Scientist: The target is 50S ribosomal protein L17 from Armatimonas: MRHRIGGRQFGLASDARIALLKGLLRSMIIYKKIETTEARAKEIQPMVEKLVTRAKDDSVHSRRIARAAIGGKSASDEDIVKELFTVIAPNFKDRPGGYTRMAHKSVRRGDGAPVVVLEFVND

The starting nanobody, numbered sequentially along its chain, is: QVQLVETGGGLVQTGGSLRLSCKASGRTSSIIDMGWFRQAPGKERDFVAKITIRFGIPTYADSVKGRFTISRDNASNMVYLLMNNLKPEDTAVYYCAAGTRYIANLNPEDQFDYWGQGTQVTVSS

The predicted pose of the binder on its target:
């Protein structure tokens, strides 16, 4: 868990951060392989994997949870949810976890933040 | 390697319409996004629109929302930009672009690996 000091002072940043994380979850489903900072990848990796685990049980309830997690409100977001449940999650039906891997790629120009590739495993 | 060829540029009066086309060839199976950028003389290249190849999800710059429509035809490896209600400030060289990877929170231009040669769009008073 990330340590938080002065939590109220980050309230507005929390809303923007939630929107960022939902966008990254959408991108993981759409592209199955993304480049981002190591810090963000470490933050979303457990969220992506939890989403895949829940998607193994395809129900109205689990689809509603997934829809909320990616922030979808359009017809294209239904296609993204469908991809999660009918393509991504079934590929991992016999794997209890570890659906993604993270590999170091570079450092970001400017601030030197480590950049990684986060992707679904194929094996 | 991917090659991109734009067509459809030209001269049009204010309020008019044009449709730009971009054909991708080469190793097109690696393309995940295609888009359009534009560059007016003396200015930096600006994002106009992009579309995800698999899902057809469009994204537009605020300056063109409601006037421009991006679409794709995956069977022909074509991407289109329908530009309606054109204004003199839309005058620029328009570039087609293709990307093969997604980089979170990067400038739109840096998402794209391959670029066409550009096509001139001129909107007269």
């Amino acid at each position: 868990m990330r340590h938080r000091i002065g939590g109220r002072q980050f309230g507005l940043a929390s809303d923007a951060r939630i929107a960022l994380l939902k966008g990254l979850l959408r991108s993981m489903i759409i592209y199955k392989k993304i480049e981002t900072t190591e810090a963000r990848a470490k933050e979303i990796q457990p969220m992506v994997e939890k989403l895949v685990t829940r998607a193994k049980d395809d129900s109205v309830h689990s689809r509603r949870i997934a829809r909320a997690a990616i922030g979808g409100k359009s017809a294209s977001d239904e296609d993204i949810v469908k991809e999660l449940f009918t393509v991504i999650a079934p590929n991992f039906k016999d794997r209890p976890g570890g659906y993604t891997r993270m590999a170091h790629k570079s450092v970001r120009r400017g601030d030197g933040a480590p950049v990684v590739v986060l992707e679904f495993v194929n094996d | 390697q991917v090659q991109l060829v734009e067509t459809g540029g030209g001269l049009v009066q204010t309020g008019g319409s044009l449709r730009l086309s971009c054909k991708a060839s080469g190793r097109t199976s690696s393309i995940i996004d295609m888009g359009w950028f534009r560059q007016a003389p003396g200015k930096e290249r600006d994002f106009v629109a992009k579309i995800t190849i698999r899902f057809g999800i469009p994204t537009y710059a605020d300056s063109v929302k409601g006037r421009f429509t991006i679409s794709r035809d995956n069977a022909s490896n074509m991407v289109y930009l329908l530009m309606n209600n054109l204004k003199p400030e839309d005058t620029a060289v328009y570039y087609c672009a293709a990307g093969t990877r997604y980089i979170a929170n990067l400038n739109p231009e840096d998402q794209f690996d391959y670029w066409g040669q550009g096509t001139q769009v001129t909107v007269s008073s």

Every structure and binding outcome here is computed rather than measured.

The first step is R54S+Y102I. Binder Arg54 in CDR2 forms a salt bridge with target Glu83, near Lys32. Binder Tyr102 in CDR3 lies against target Ser27, Tyr31 and Ile34, and pairs backbones with Glu35. Does the variant bind less well than the start?

Colleague: Yes, far less well, by prediction. It has no reliable placement on the target. Losing the salt bridge or the aromatic ring could be responsible, but this step can't separate them.

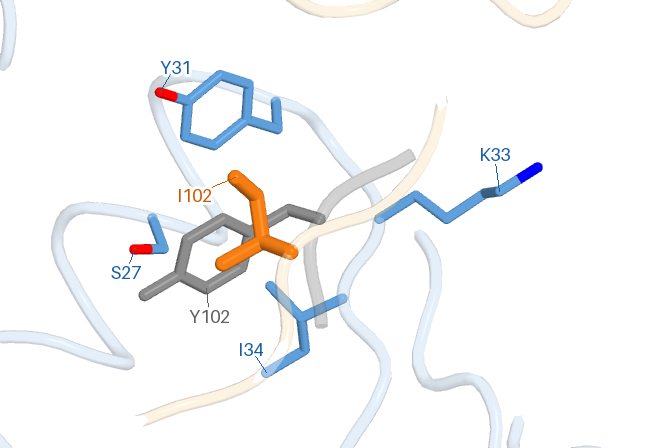
Y102I beside target Ser27, Tyr31, Lys33 and Ile34, with the old side chain gray, the new one orange and target residues blue. Dashes in these pictures mark polar contacts in a single prediction; the text counts only contacts that most of the models share.

Scientist: Binder Ile57 in CDR2 touches target Ser76 and Ile80, while binder Arg101 in CDR3 sits near target Lys105. Would I57T+R101N be a stronger or weaker candidate?

Colleague: Much weaker, the prediction suggests, with no dependable bound arrangement. Any relief from separating like charges is apparently outweighed, though neither mutation can be blamed individually.

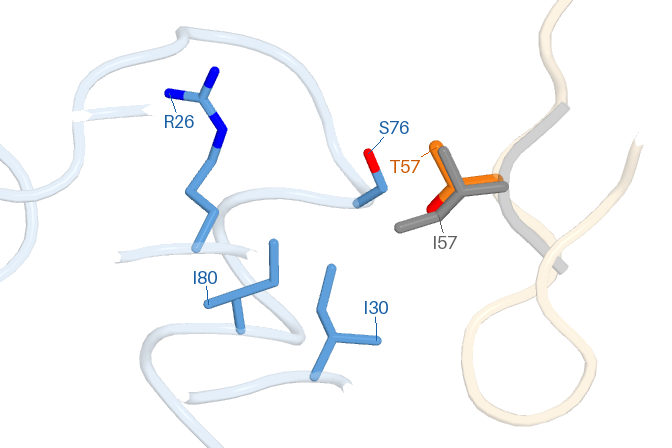
I57T with target Arg26, Ile30, Ser76 and Ile80.

Scientist: R54Y gives up the salt bridge to target Glu83. Does it help or hurt?

Colleague: Neither, as modelled, so arginine stays. The tyrosine rests against target Lys32. That packing, with less charge repulsion, may offset the lost bridge.

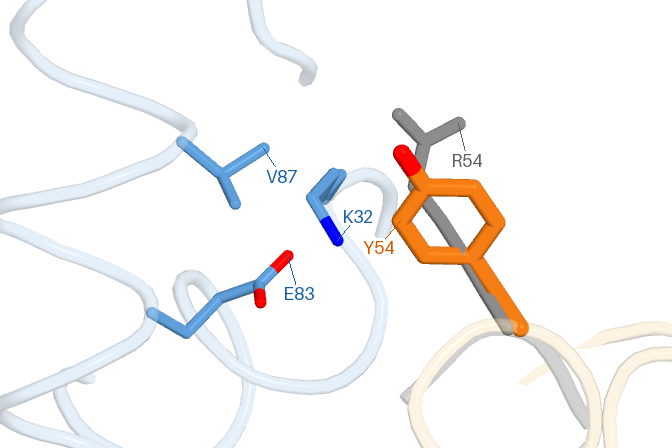
R54Y with target Lys32, Glu83 and Val87, the old binder overlaid on the new pose.

Scientist: Binder Asp33 in CDR1 touches and hydrogen-bonds to target Tyr31. Binder Phe55 in CDR2 nestles among target Ile30, Asp79, Ile80 and Glu83. Is binding gained or reduced with D33G+F55D?

Colleague: Predicted binding is greatly reduced, and no convincing complex emerges. Glycine can't supply that side-chain hydrogen bond, and aspartate would bring negative charge to an acidic, partly oily patch. Either could matter.

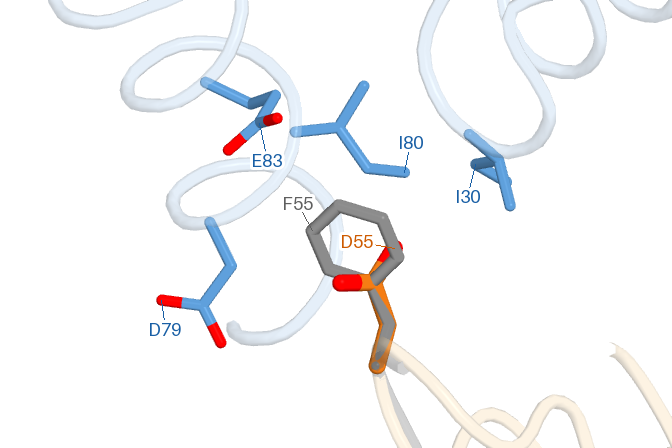
F55D overlaid on the earlier pose, with target Ile30, Asp79, Ile80 and Glu83.

Scientist: D33T changes only the aspartate bonded to target Tyr31. Is complex formation favoured or disfavoured?

Colleague: Disfavoured in the prediction, with the binder's position uncertain. Threonine's hydroxyl is probably a poor substitute for a carboxylate accepting the tyrosine's hydrogen bond.

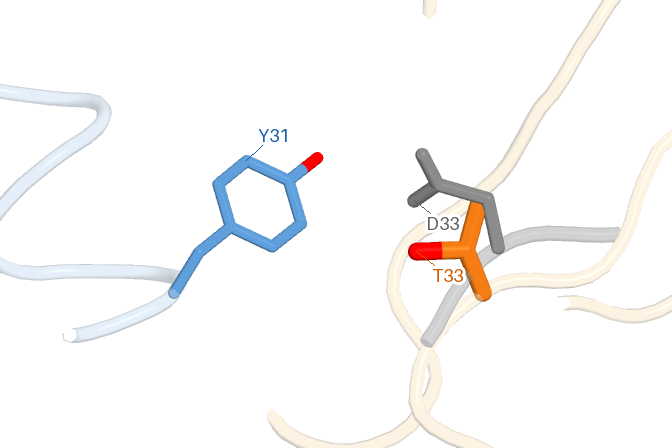
D33T with target Tyr31.

Scientist: R101Y removes the positive charge near target Lys105. Does it bind less well than the best design so far?

Colleague: Yes, it's expected to bind far less well, and it finds no clear docking position. The contacts don't explain why.

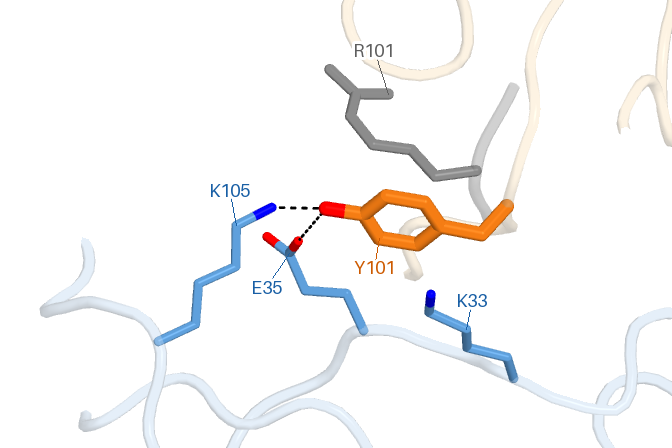
R101Y with target Lys33, Glu35 and Lys105.

Scientist: Would D33R, reversing the charge facing target Tyr31, make a stronger or weaker candidate?

Colleague: A much weaker one, as computed, with no trustworthy pose. Arginine is longer and donates hydrogen bonds, so it presumably can't fill aspartate's role as an acceptor.

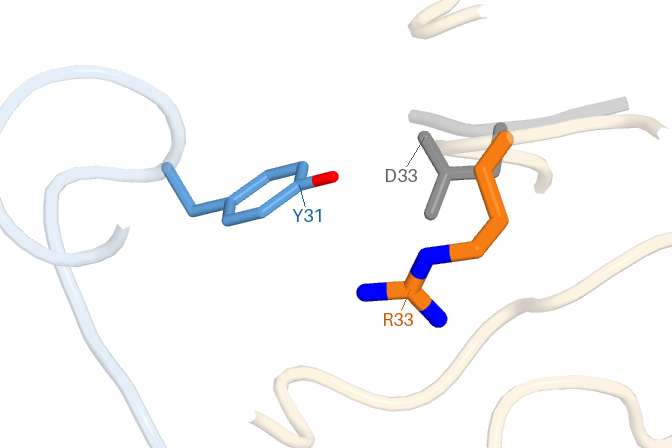
D33R with target Tyr31.

Scientist: Binder Ile103 in CDR3 leans on target Glu35. Does I103L help or hurt?

Colleague: It hurts predicted binding, although leucine keeps that contact. Both flanking binder residues hydrogen-bond to the backbone of Glu35, in a target strand, so beta-branched isoleucine may better support an extended conformation.

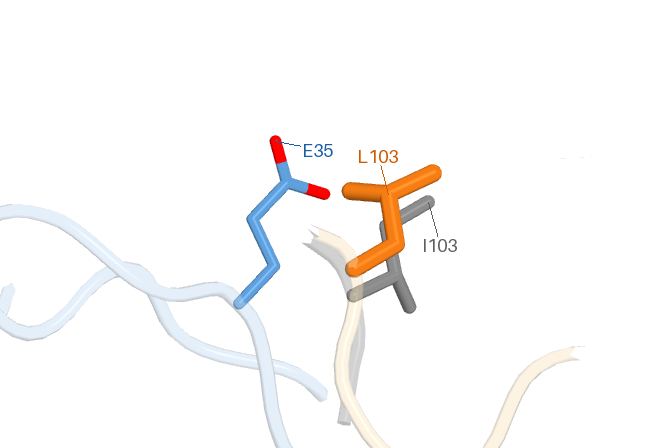
I103L with target Glu35.

Scientist: Binder Asn105 in CDR3 only grazes target Leu20. Is binding gained or reduced with N105Y?

Colleague: Gained, by prediction, and this becomes the best design so far. The tyrosine lies against target Thr36, Arg108 and Val115, probably covering strand surface that asparagine leaves exposed. Binder Arg101 also no longer sits close to target Lys105.

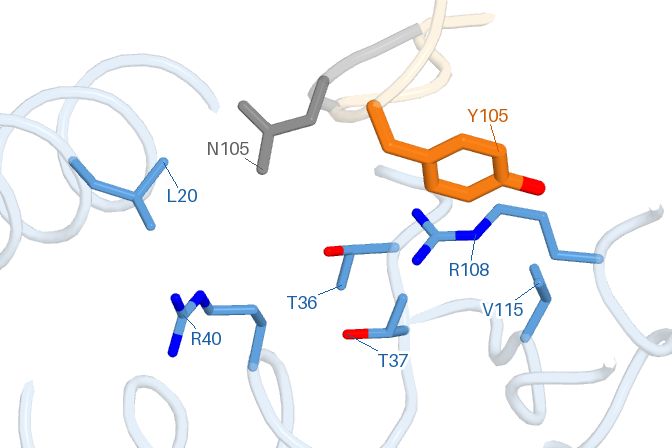
N105Y with target Leu20, Thr36, Thr37, Arg40, Arg108 and Val115.

Scientist: Binder Gly56 in CDR2 has no consistent contact with the target. Does G56R favour or disfavour complex formation?

Colleague: Neither; modelled formation is about the same, so glycine stays. The arginine finds no lasting partner either, which likely explains the indifference.

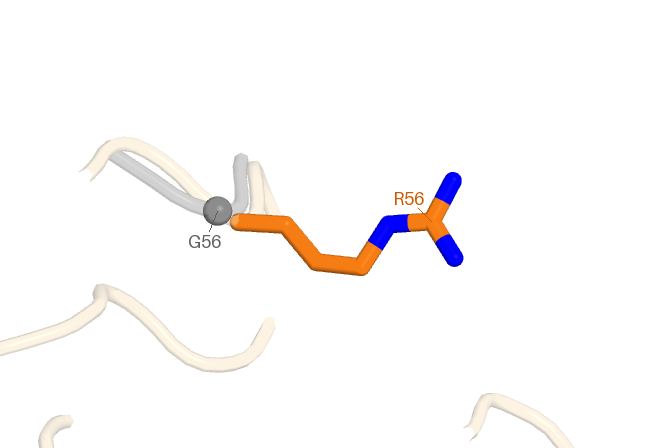
G56R, with no target residue close enough to draw.

Scientist: Binder Ile57 now touches target Ile30, Ser76 and Ile80. Does the I57L variant bind less well?

Colleague: No, it's predicted to bind better, and I57L is carried forward with N105Y. Leucine keeps target Ile30 and Ser76 but loses Ile80, and binder Arg54 loses its salt bridge to target Glu83. These contacts don't account for the gain.

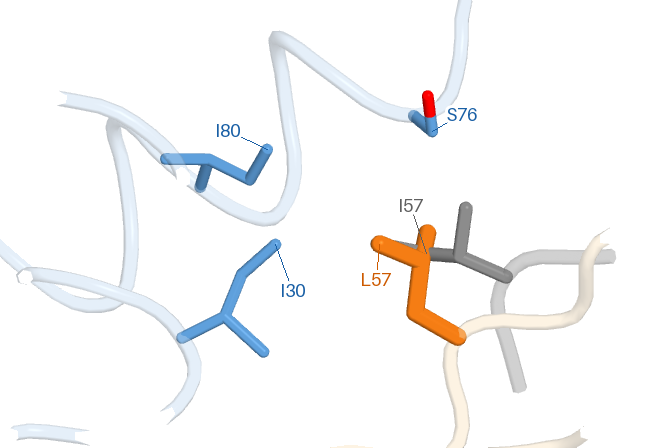
I57L with target Ile30, Ser76 and Ile80.

Scientist: Binder Ile32 in CDR1 rests on target Tyr31. Would I32V be a stronger or weaker candidate?

Colleague: Neither; it seems equivalent in the prediction, and isoleucine stays. Valine still reaches the tyrosine, suggesting the extra carbon contributes little.

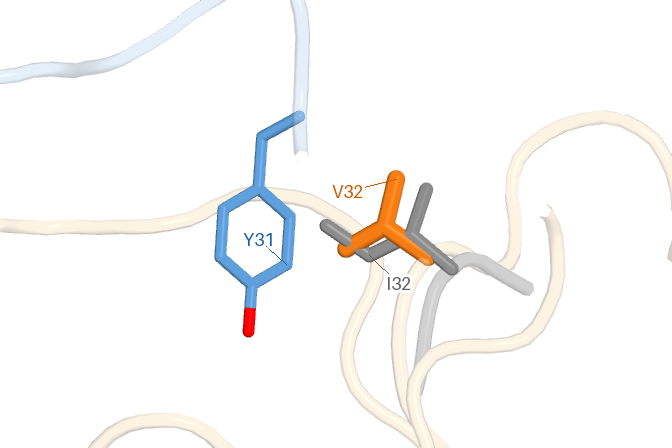
I32V with target Tyr31.

Scientist: Binder Phe55 currently sits against target Asp79, Ile80 and Glu83. Does F55Y help or hurt?

Colleague: It hurts computed binding. The tyrosine touches and hydrogen-bonds to target Lys32 and Glu83 but leaves Asp79 and Ile80, while binder Leu57 picks up target Asp79. Satisfying the hydroxyl may draw the ring out of a better seat.

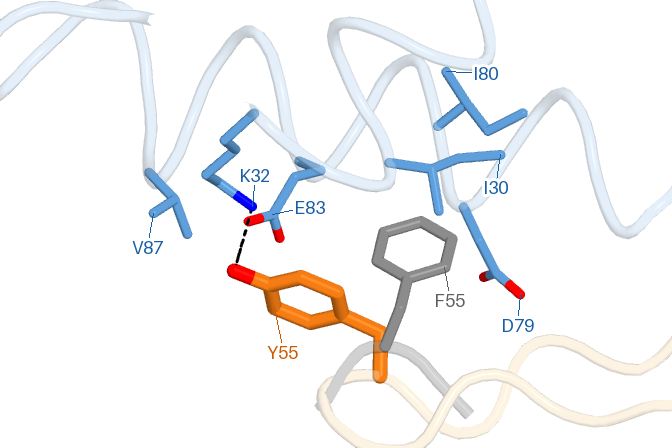
F55Y with target Ile30, Lys32, Asp79, Ile80, Glu83 and Val87.

Scientist: I32W enlarges the side chain resting on target Tyr31. Is binding gained or reduced?

Colleague: Sharply reduced, as modelled. Tryptophan still touches that tyrosine, so the contacts alone give no reason. Its bulk may fit poorly where isoleucine and valine are both accommodated.

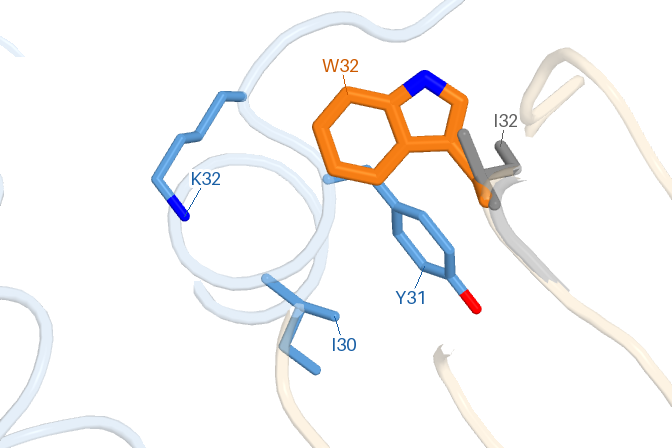
I32W with target Ile30, Tyr31 and Lys32.

Scientist: Binder Gly56 still lacks a regular partner, and binder Leu57 touches target Ile30 and Ser76. Is complex formation favoured or disfavoured by G56R+L57T?

Colleague: Favoured, the prediction says, and both mutations join the best design so far. Binder Arg56 lies along target Asp79 and Lys82, forms a salt bridge with Glu83 and hydrogen-bonds to Thr86. Binder Thr57 touches and hydrogen-bonds to target Asp79, and binder Arg54 settles against target Lys32.

These polar side chains seem to suit the helix's acidic face. Since G56R makes no difference beside binder Ile57, threonine may help the arginine reach its partners, but no step isolates L57T.

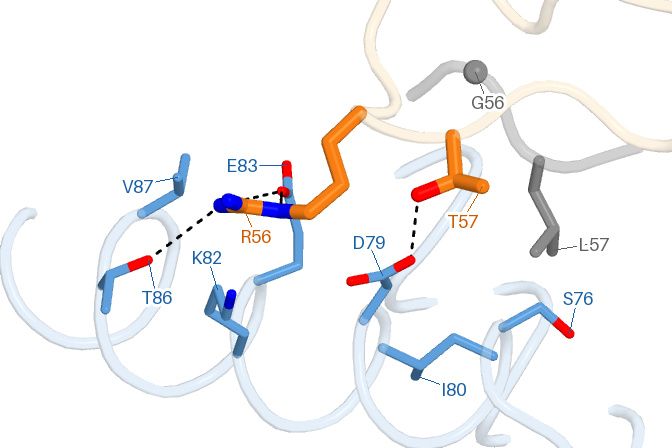
G56R+L57T with target Ser76, Asp79, Ile80, Lys82, Glu83, Thr86 and Val87.

Scientist: D33G, now alone, removes the side chain bonded to target Tyr31. Does it bind less well than the best design so far?

Colleague: Yes, predicted binding is far weaker. Glycine makes no persistent contact. Binder Lys50 also loses its hydrogen bond to target Tyr31, and binder Thr52 and Arg54 lose their packing against target Ile30 and Lys32, respectively. The aspartate seems to organize this region, consistent with threonine and arginine also faring poorly.

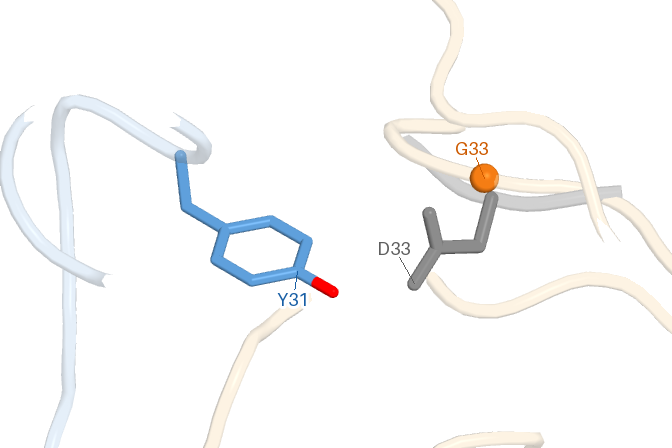
D33G with target Tyr31.

Scientist: Binder Phe55 now contacts target Ile30, Asp79, Ile80 and Glu83. Would F55I be a stronger or weaker candidate?

Colleague: Weaker, by prediction. Isoleucine keeps only target Ile30 and Glu83. Binder Thr57 gains target Ser76, but binder Arg54 stops packing against target Lys32. A flat ring probably spans the space between the two target helices better than a branched chain.

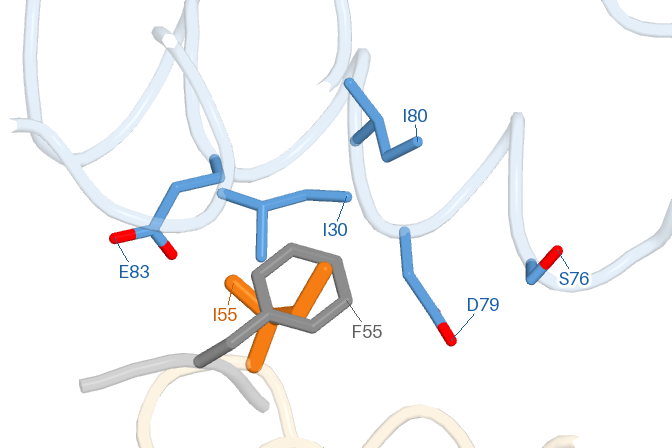
F55I with target Ile30, Ser76, Asp79, Ile80 and Glu83.

Scientist: Which design comes out best overall?

Colleague: G56R+I57T+N105Y, with position 57 reaching threonine by way of leucine. It's predicted to bind far better than the start, with a confidently modelled interface. Its sequence is: QVQLVETGGGLVQTGGSLRLSCKASGRTSSIIDMGWFRQAPGKERDFVAKITIRFRTPTYADSVKGRFTISRDNASNMVYLLMNNLKPEDTAVYYCAAGTRYIAYLNPEDQFDYWGQGTQVTVSS

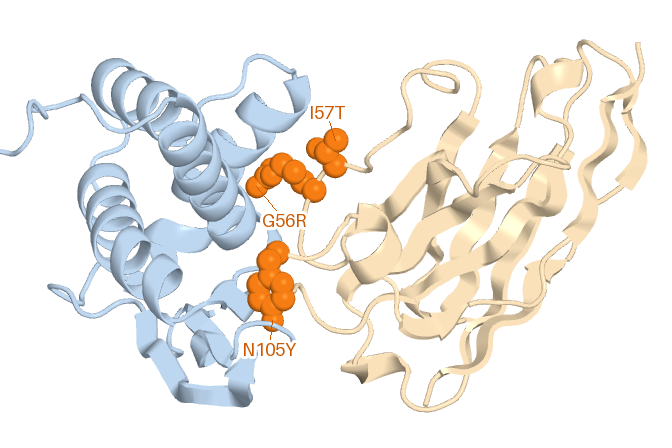
The final complex, with the target pale blue, the binder pale orange and side chains differing from the start as orange spheres.

Scientist: So what does this target want from a binder?

Colleague: The predictions favour covering three patches. Around target Tyr31, they favour binder Asp33 as a hydrogen-bond partner, supported by Lys50 and Thr52, with a modest aliphatic residue, isoleucine or valine, at 32.

Along the target helix bearing Asp79 and Glu83, they favour binder Phe55 for its nonpolar ring, followed by Arg56 and Thr57 together for charge pairing and hydrogen bonds.

At the target's strands, they favour binder Tyr102 and Ala104 pairing backbones with target Glu35, beta-branched Ile103 between them, and a broad tyrosine ring at binder position 105.

They argue against replacing binder Asp33, putting tryptophan at 32, or swapping binder Phe55 or Ile103 for similar residues. Both variants lacking binder Arg101 also fare badly, so a nearby like charge is not reason enough to remove a residue.